Q: The target is a DUF4250 domain-containing protein from the Terrabacteria group, and the binder is an antibody Fv.

Target: MDNNKLKTMDPFMLLSIVNMKLRDFYSNLDDYCEDIGVDKELLKERLLTVGYKYDGETNSFVSL

Starting design: VH: QVQLLESGGGLVQPGGSLRLSCAASGFTFSDYDMSWVRQAPGKGLEWVSGIFAISGVTYYADSVKGRFTISRDNSKNTLYLQMNSLRAEDTAVYYCARKSYRGKTGDPGGYWGQGTLVTVSS VL: QSVLTQPPSASGTPGQRVTISCSGSSSKNGRYSFSWYQQLPGTAPKLLIYKNNNRPSGVPDRFSGSKSGTSASLAISGLQSEDEADYYCSALDIDDTHPVFGGGTKLTVL

Predicted structure:
Amino acid sequence: MDNNKLKTMDPFMLLSIVNMKLRDFYSNLDDYCEDIGVDKELLKERLLTVGYKYDGETNSFVSL
Amino acid sequence: QVQLLESGGGLVQPGGSLRLSCAASGFTFSDYDMSWVRQAPGKGLEWVSGIFAISGVTYYADSVKGRFTISRDNSKNTLYLQMNSLRAEDTAVYYCARKSYRGKTGDPGGYWGQGTLVTVSS
Amino acid sequence: QSVLTQPPSASGTPGQRVTISCSGSSSKNGRYSFSWYQQLPGTAPKLLIYKNNNRPSGVPDRFSGSKSGTSASLAISGLQSEDEADYYCSALDIDDTHPVFGGGTKLTVL
Repeated sequence: MDNNKLKTMDPFMLLSIVNMKLRDFYSNLDDYCEDIGVDKELLKERLLTVGYKYDGETNSFVSL
Repeated sequence: QVQLLESGGGLVQPGGSLRLSCAASGFTFSDYDMSWVRQAPGKGLEWVSGIFAISGVTYYADSVKGRFTISRDNSKNTLYLQMNSLRAEDTAVYYCARKSYRGKTGDPGGYWGQGTLVTVSS
Repeated sequence: QSVLTQPPSASGTPGQRVTISCSGSSSKNGRYSFSWYQQLPGTAPKLLIYKNNNRPSGVPDRFSGSKSGTSASLAISGLQSEDEADYYCSALDIDDTHPVFGGGTKLTVL
């Protein structure tokens, strides 16, 4: 996963992969983005285009 | 209480087809990634196929790709595995499994059904 | 694809501590999330350990998991006759979307 894939990957596939990695490997979105080396705001914008927003309570992107 | 009940197993000839079902209850089925895992008699566990809850994207082990199709019907709380072009090496108990969905602590996942036996033999 | 190697068998006597190893082959960056499953004879697998060292509710604290590099270990302290079962490790590589399973270890309680 890198910033180029954030721009080009199907957003529902991106949603699924990101939620799976958050679930098993990271405590929050900041830790994920820092470790993977991806732009957090770009990721949030990509998933917002399909109606998903990060929820810190569940540590996942959830539907609006 | 989480429950998963597989059905649809049986004896089938090589080249035949079967459709497995997994009836789910005790949780919001539509929120969870689901998978099929199989166990050949006297052997270990092998992951077969999965489906993501939100995206609906499906994925498969190389050994079954092109022959098996996983699907779900959220209105019936049911997971399916369509198995075509069956081979003797597909003989196994097939388990339906709910994966851990959330990263937040307190929902570890890892619930499995009792399994359904598929026997592929002449 | 990752391969997980477990010893085919292990044994102990009641009250002992037994460990079961799980060795991953690293073909990627080697970051794993390990799980352990218990399979009693004639039953479905039951989750014992997830995210390397966490126990689900209802699993006794005499079961513990650990991770070192690309390997994991399940420890069972205070061994009981009811612990006789097959034990499987499972690992999700950070670069993968689905776990793989080890070949299983048959634990005999003598």

How does this design sit?

A: Its placement on the target is uncertain. Every structure and binding effect discussed here is computed rather than measured. Numbering runs sequentially along each chain; H: and L: mark the antibody's heavy and light chains, and unprefixed residues are the target's.

Q: The first trial changes H:Ile54 to Glu, H:Ser55 to Thr, L:Arg31 to Lys and L:Thr97 to Ile. What happens?

A: It ranks better and becomes the working design. H:Glu54 hydrogen-bonds to Tyr52, while H:Thr55 lies against Phe12 and Leu15 and hydrogen-bonds to Ser16. L:Lys31 forms a salt bridge with Asp35, and L:Ile97 meets the hydrophobic Ile17 and Met20. Each pairing is chemically sensible, but their contributions cannot be separated.

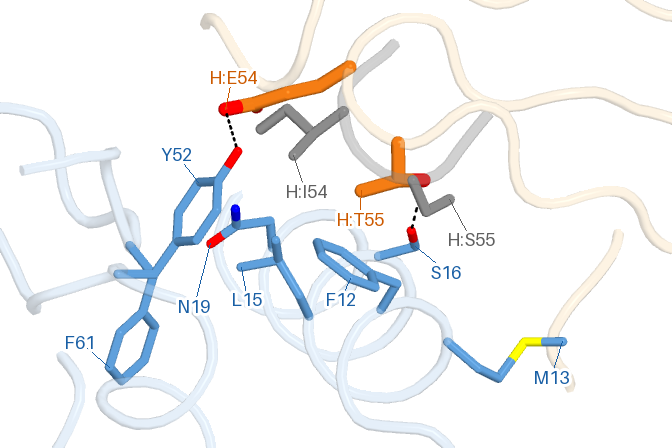
H:Ser55 to Thr and H:Ile54 to Glu near Phe12, Leu15, Ser16 and Tyr52, with old side chains gray, new ones orange and target residues blue. Each close-up shows one of several predicted models, with close polar atoms joined by dashes; only those that persist from model to model count as bonds in the text.

Q: What about H:Phe52 to Thr, L:Lys51 to His, L:Ile94 to Trp and L:Asp96 to Ala?

A: This is a poorer predicted binder, with no reliable pose. Threonine may be too small to replace H:Phe52 against Ser16 and Met20, and tryptophan too bulky for L:Ile94's place among Phe25, Tyr26 and Ile36. L:Lys51's hydrogen bond to the Arg23 backbone could also matter.

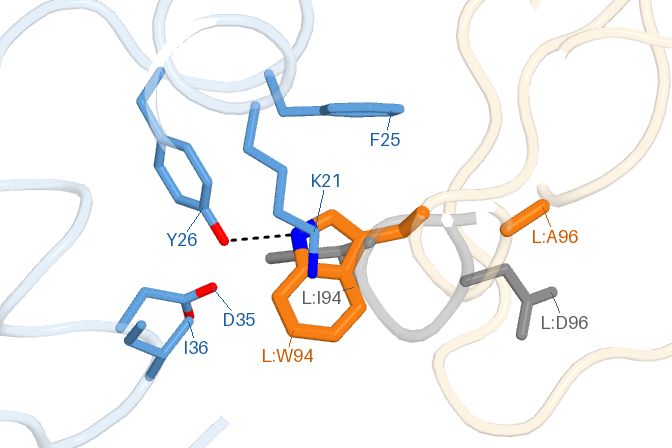
L:Ile94 to Trp and L:Asp96 to Ala near Lys21, Phe25, Tyr26 and Ile36.

Q: And H:Gly103 to Ala with L:Asp96 to Ala?

A: The pair is predicted to be tolerated, ranking about level, and is not kept. Neither residue at H:103 makes a lasting contact. L:Ala96 preserves the hydrogen bond to Lys21 because it comes from the backbone, so the carboxylate appears dispensable.

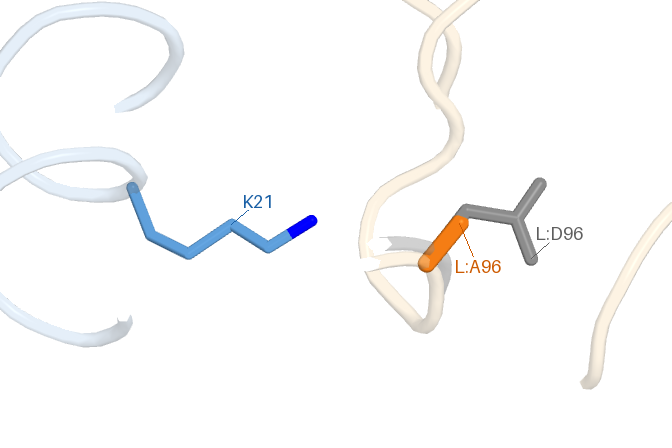
L:Asp96 to Ala beside Lys21.

Q: How do L:Ser33 to Glu and L:Asp93 to Asn fare?

A: They rank worse, and the pose becomes uncertain. In the working design, L:Ser33 rests against Phe25 and L:Asp93's backbone bonds to Lys21. A longer, charged glutamate may suit that aromatic neighbor badly, though either mutation could be responsible.

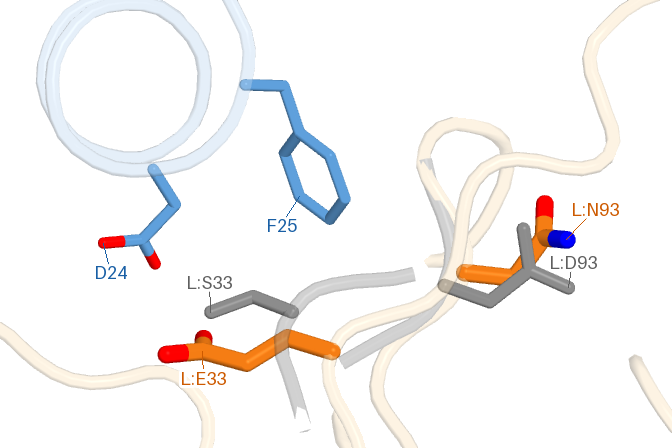
L:Ser33 to Glu and L:Asp93 to Asn, with Asp24 and Phe25.

Q: Suppose H:Thr55 goes to Pro and L:Lys51 to Tyr?

A: The variant is predicted to bind far worse and cannot be placed reliably. Proline lacks threonine's hydroxyl for bonding to Ser16, and tyrosine may not reproduce lysine's contacts with Asp24 and the Arg23 backbone.

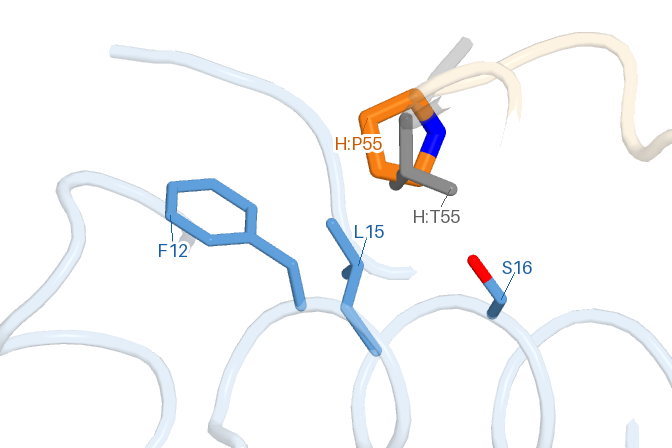
H:Thr55 to Pro near Phe12, Leu15 and Ser16.

Q: What comes of H:Ala53 to Pro with H:Gly103 to Pro?

A: This ranks far better and is the new working design. Neither position had a stable contact; now both prolines graze Arg23, and H:Pro103 also brushes Asp24. H:Arg102 comes to lie against Arg23 despite their like charges, while H:Glu54 leaves Tyr52 and H:Thr55 leaves Phe12. These contacts hardly explain the gain. Proline restricts the backbone, so stiffer CDR-H2 or CDR-H3 loops are a plausible reason.

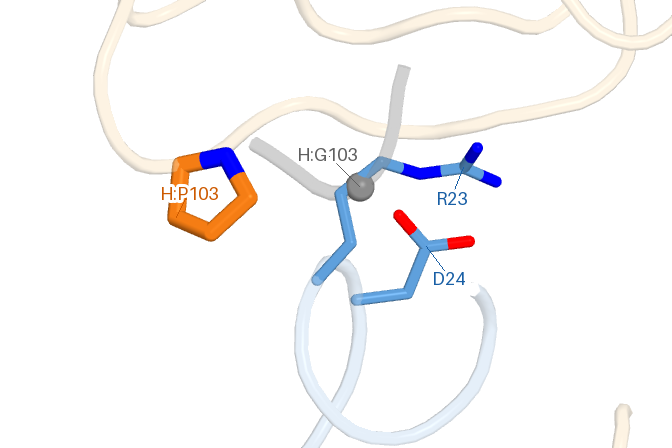
H:Gly103 to Pro near Arg23 and Asp24, with the old binder laid onto the new pose.

Q: Next, H:Asp33 to Ser and L:Ile94 to Leu?

A: That is far inferior by the score, with no dependable pose. Serine cannot make H:Asp33's salt bridge with Arg23. Leucine, branching differently, may also disturb L:Ile94's fit against Asp35 and Ile36.

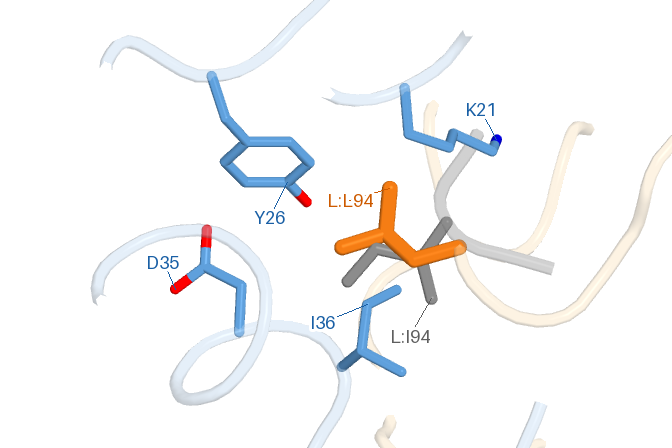
L:Ile94 to Leu near Lys21, Tyr26, Asp35 and Ile36.

Q: And H:Asp33 to Met with L:Ser33 to Gln?

A: The result is a much poorer predicted binder, its placement unresolved. L:Ser33 only skims Phe25 in the working design, so losing the charge that pairs with Arg23 is the likelier cause.

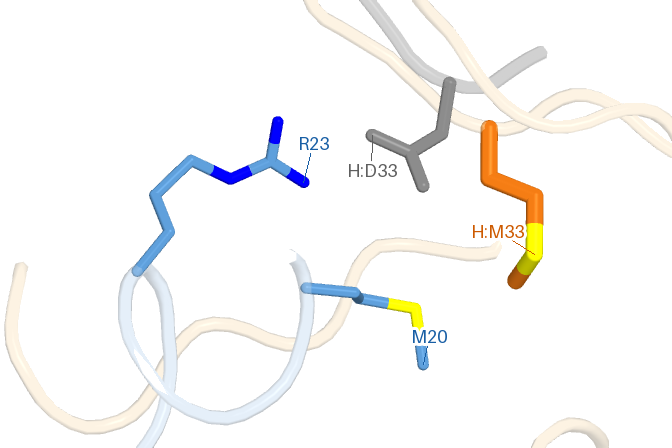
H:Asp33 to Met near Met20 and Arg23.

Q: What do H:Tyr101 to Trp and L:Asp93 to Val do?

A: They are predicted to be strongly damaging. H:Tyr101's faint contact with Asp24 disappears, and L:Val93 merely grazes Lys21 where aspartate made a backbone hydrogen bond. Valine's branched side chain may shift CDR-L3, though the tryptophan could contribute.

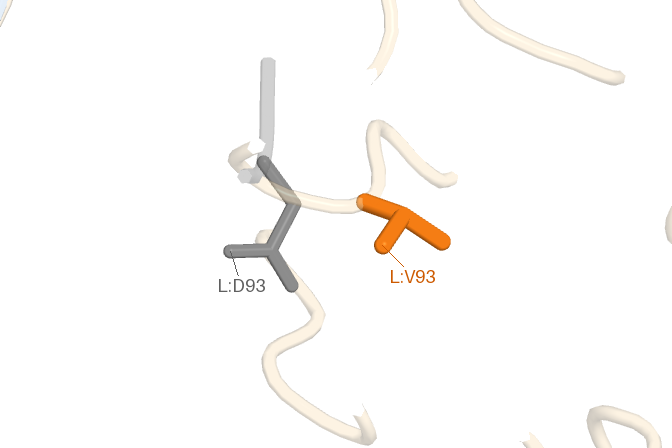
L:Asp93 to Val, with no target residue close enough to draw.

Q: How about L:Lys28 to Asn and L:Leu92 to Ile?

A: The pair is predicted to be advantageous and joins the working design. L:28 has no regular target contact before or after. L:Ile92 keeps leucine's hydrophobic contact with Phe25 but gives up Met20, so the contacts leave the improvement unexplained.

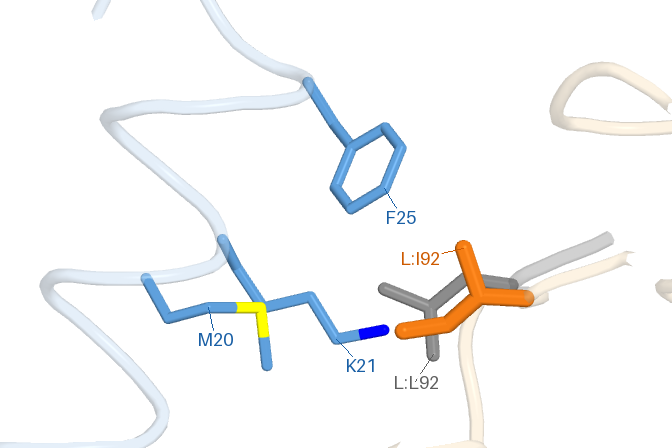
L:Leu92 to Ile near Met20, Lys21 and Phe25.

Q: What follows from H:Ser100 to Leu and L:Asn29 to Ser?

A: The design ranks far worse. Leucine cannot make serine's hydrogen bond to Asp24, while L:29 stays out of contact. CDR-H3 gains contacts with Asp24, Phe25 and the Leu22 backbone, but L:Tyr32 loses Phe25 and Tyr26.

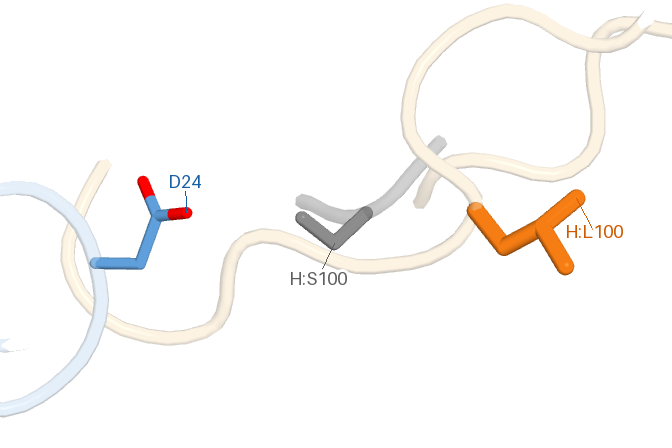
H:Ser100 to Leu beside Asp24.

Q: And H:Ser100 to Leu with L:Ser33 to Thr?

A: This too is predicted to bind far worse. L:33 makes no lasting contact as either residue, and the same interactions are gained and lost as before. That points to the shared leucine, and suggests Asp24 needs a small polar partner here.

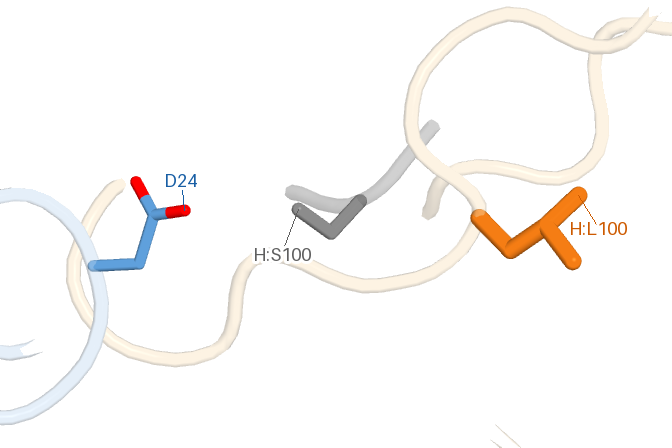
H:Ser100 to Leu, shown with Asp24.

Q: What about H:Thr55 to Pro with H:Arg102 to Gly?

A: By the score, it is far inferior. Proline trades Leu15 and the Ser16 hydrogen bond for contact with Phe12. Glycine drops arginine's salt bridge with Asp24, only brushes Arg23, and may loosen the loop. L:Tyr32 again parts from Phe25 and Tyr26.

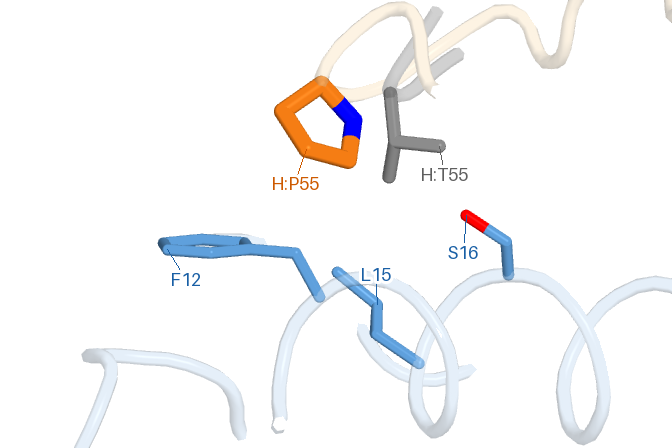
H:Thr55 to Pro, with Phe12, Leu15 and Ser16.

Q: Take H:Phe52 to Ile, L:Tyr32 to Lys, L:Ile94 to Pro and L:Ile97 to Glu. How does that fare?

A: It ranks far worse, with no trustworthy pose. The mutations remove the aromatic rings against Met20 and against Phe25 and Tyr26, reshape the backbone that bonds to Lys21, and put a charge at the position facing hydrophobic Ile17. Any of these could hurt.

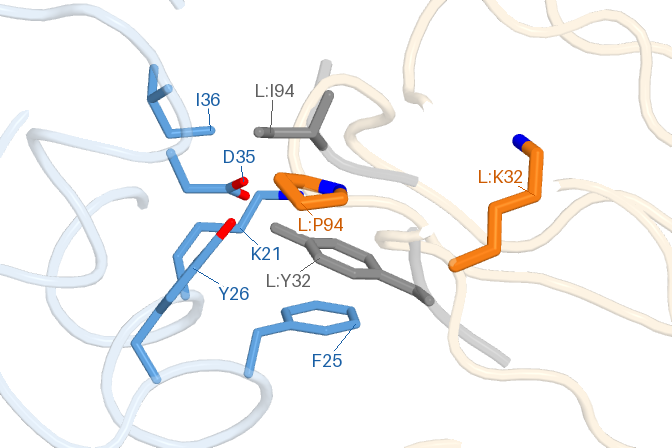
L:Ile94 to Pro and L:Tyr32 to Lys near Lys21, Phe25, Tyr26 and Ile36.

Q: And H:Asp33 to Asn, H:Thr55 to Asp, L:Asp93 to Ser and L:Asp96 to Glu?

A: Together they are predicted to be severely damaging, leaving the pose uncertain. Asparagine resembles aspartate but lacks the charge for Arg23, and the position beside Leu15 becomes charged. The light-chain mutations could also unsettle the backbone bonds to Lys21.

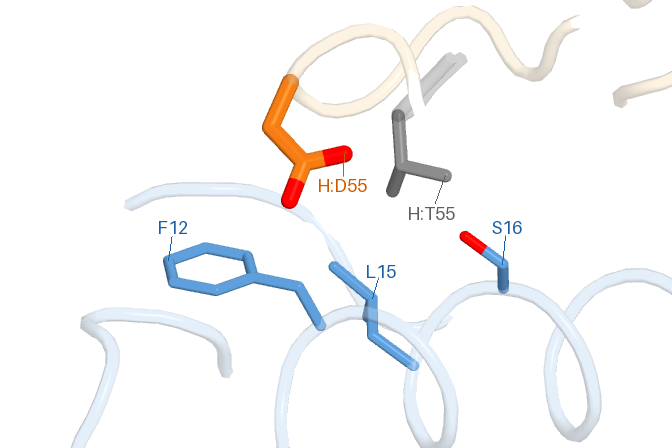
H:Thr55 to Asp near Phe12, Leu15 and Ser16.

Q: Which design is best overall?

A: The one carrying H:Pro53, H:Glu54, H:Thr55, H:Pro103, L:Asn28, L:Lys31, L:Ile92 and L:Ile97. It ranks far better than the start, and its interface is predicted with confidence.

Final design: VH: QVQLLESGGGLVQPGGSLRLSCAASGFTFSDYDMSWVRQAPGKGLEWVSGIFPETGVTYYADSVKGRFTISRDNSKNTLYLQMNSLRAEDTAVYYCARKSYRPKTGDPGGYWGQGTLVTVSS VL: QSVLTQPPSASGTPGQRVTISCSGSSSNNGKYSFSWYQQLPGTAPKLLIYKNNNRPSGVPDRFSGSKSGTSASLAISGLQSEDEADYYCSAIDIDDIHPVFGGGTKLTVL

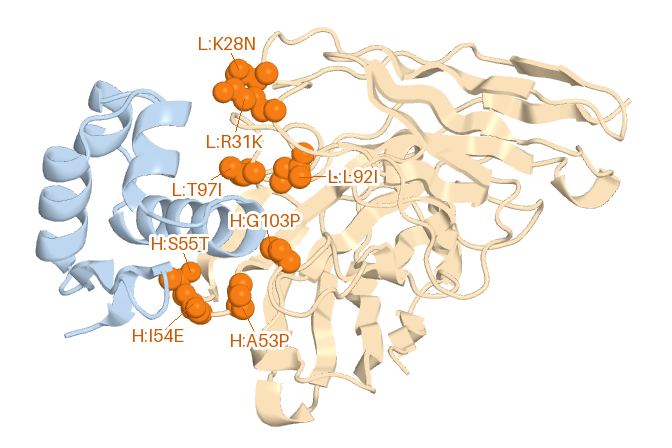
The whole final complex, with the target pale blue, the binder pale orange and side chains differing from the start as orange spheres.

Q: What does this target want from a binder?

A: The predictions favor complementary charges at a largely helical site: H:Asp33 for Arg23, H:Arg102 for Asp24 and L:Lys31 for Asp35. They favor small hydroxyl side chains at H:100 for Asp24 and H:55 for Ser16.

Aromatic and hydrophobic residues cover the rest: H:Phe52 on Met20, H:Val57 on Phe12 and Met13, L:Tyr32 on Phe25 and Tyr26, L:Ile92 on Phe25, L:Ile94 on Ile36 and L:Ile97 on Ile17. Lys21 is held by the CDR-L3 backbone at L:93, L:94 and L:96, and the proline pair at H:53 and H:103 is favored, perhaps for loop shape.

The predictions argue against neutralizing H:Asp33, placing leucine at H:100 or proline at H:55, and replacing L:Asp93 or L:Ile94. Since every trial combines mutations, each single-position preference remains an inference.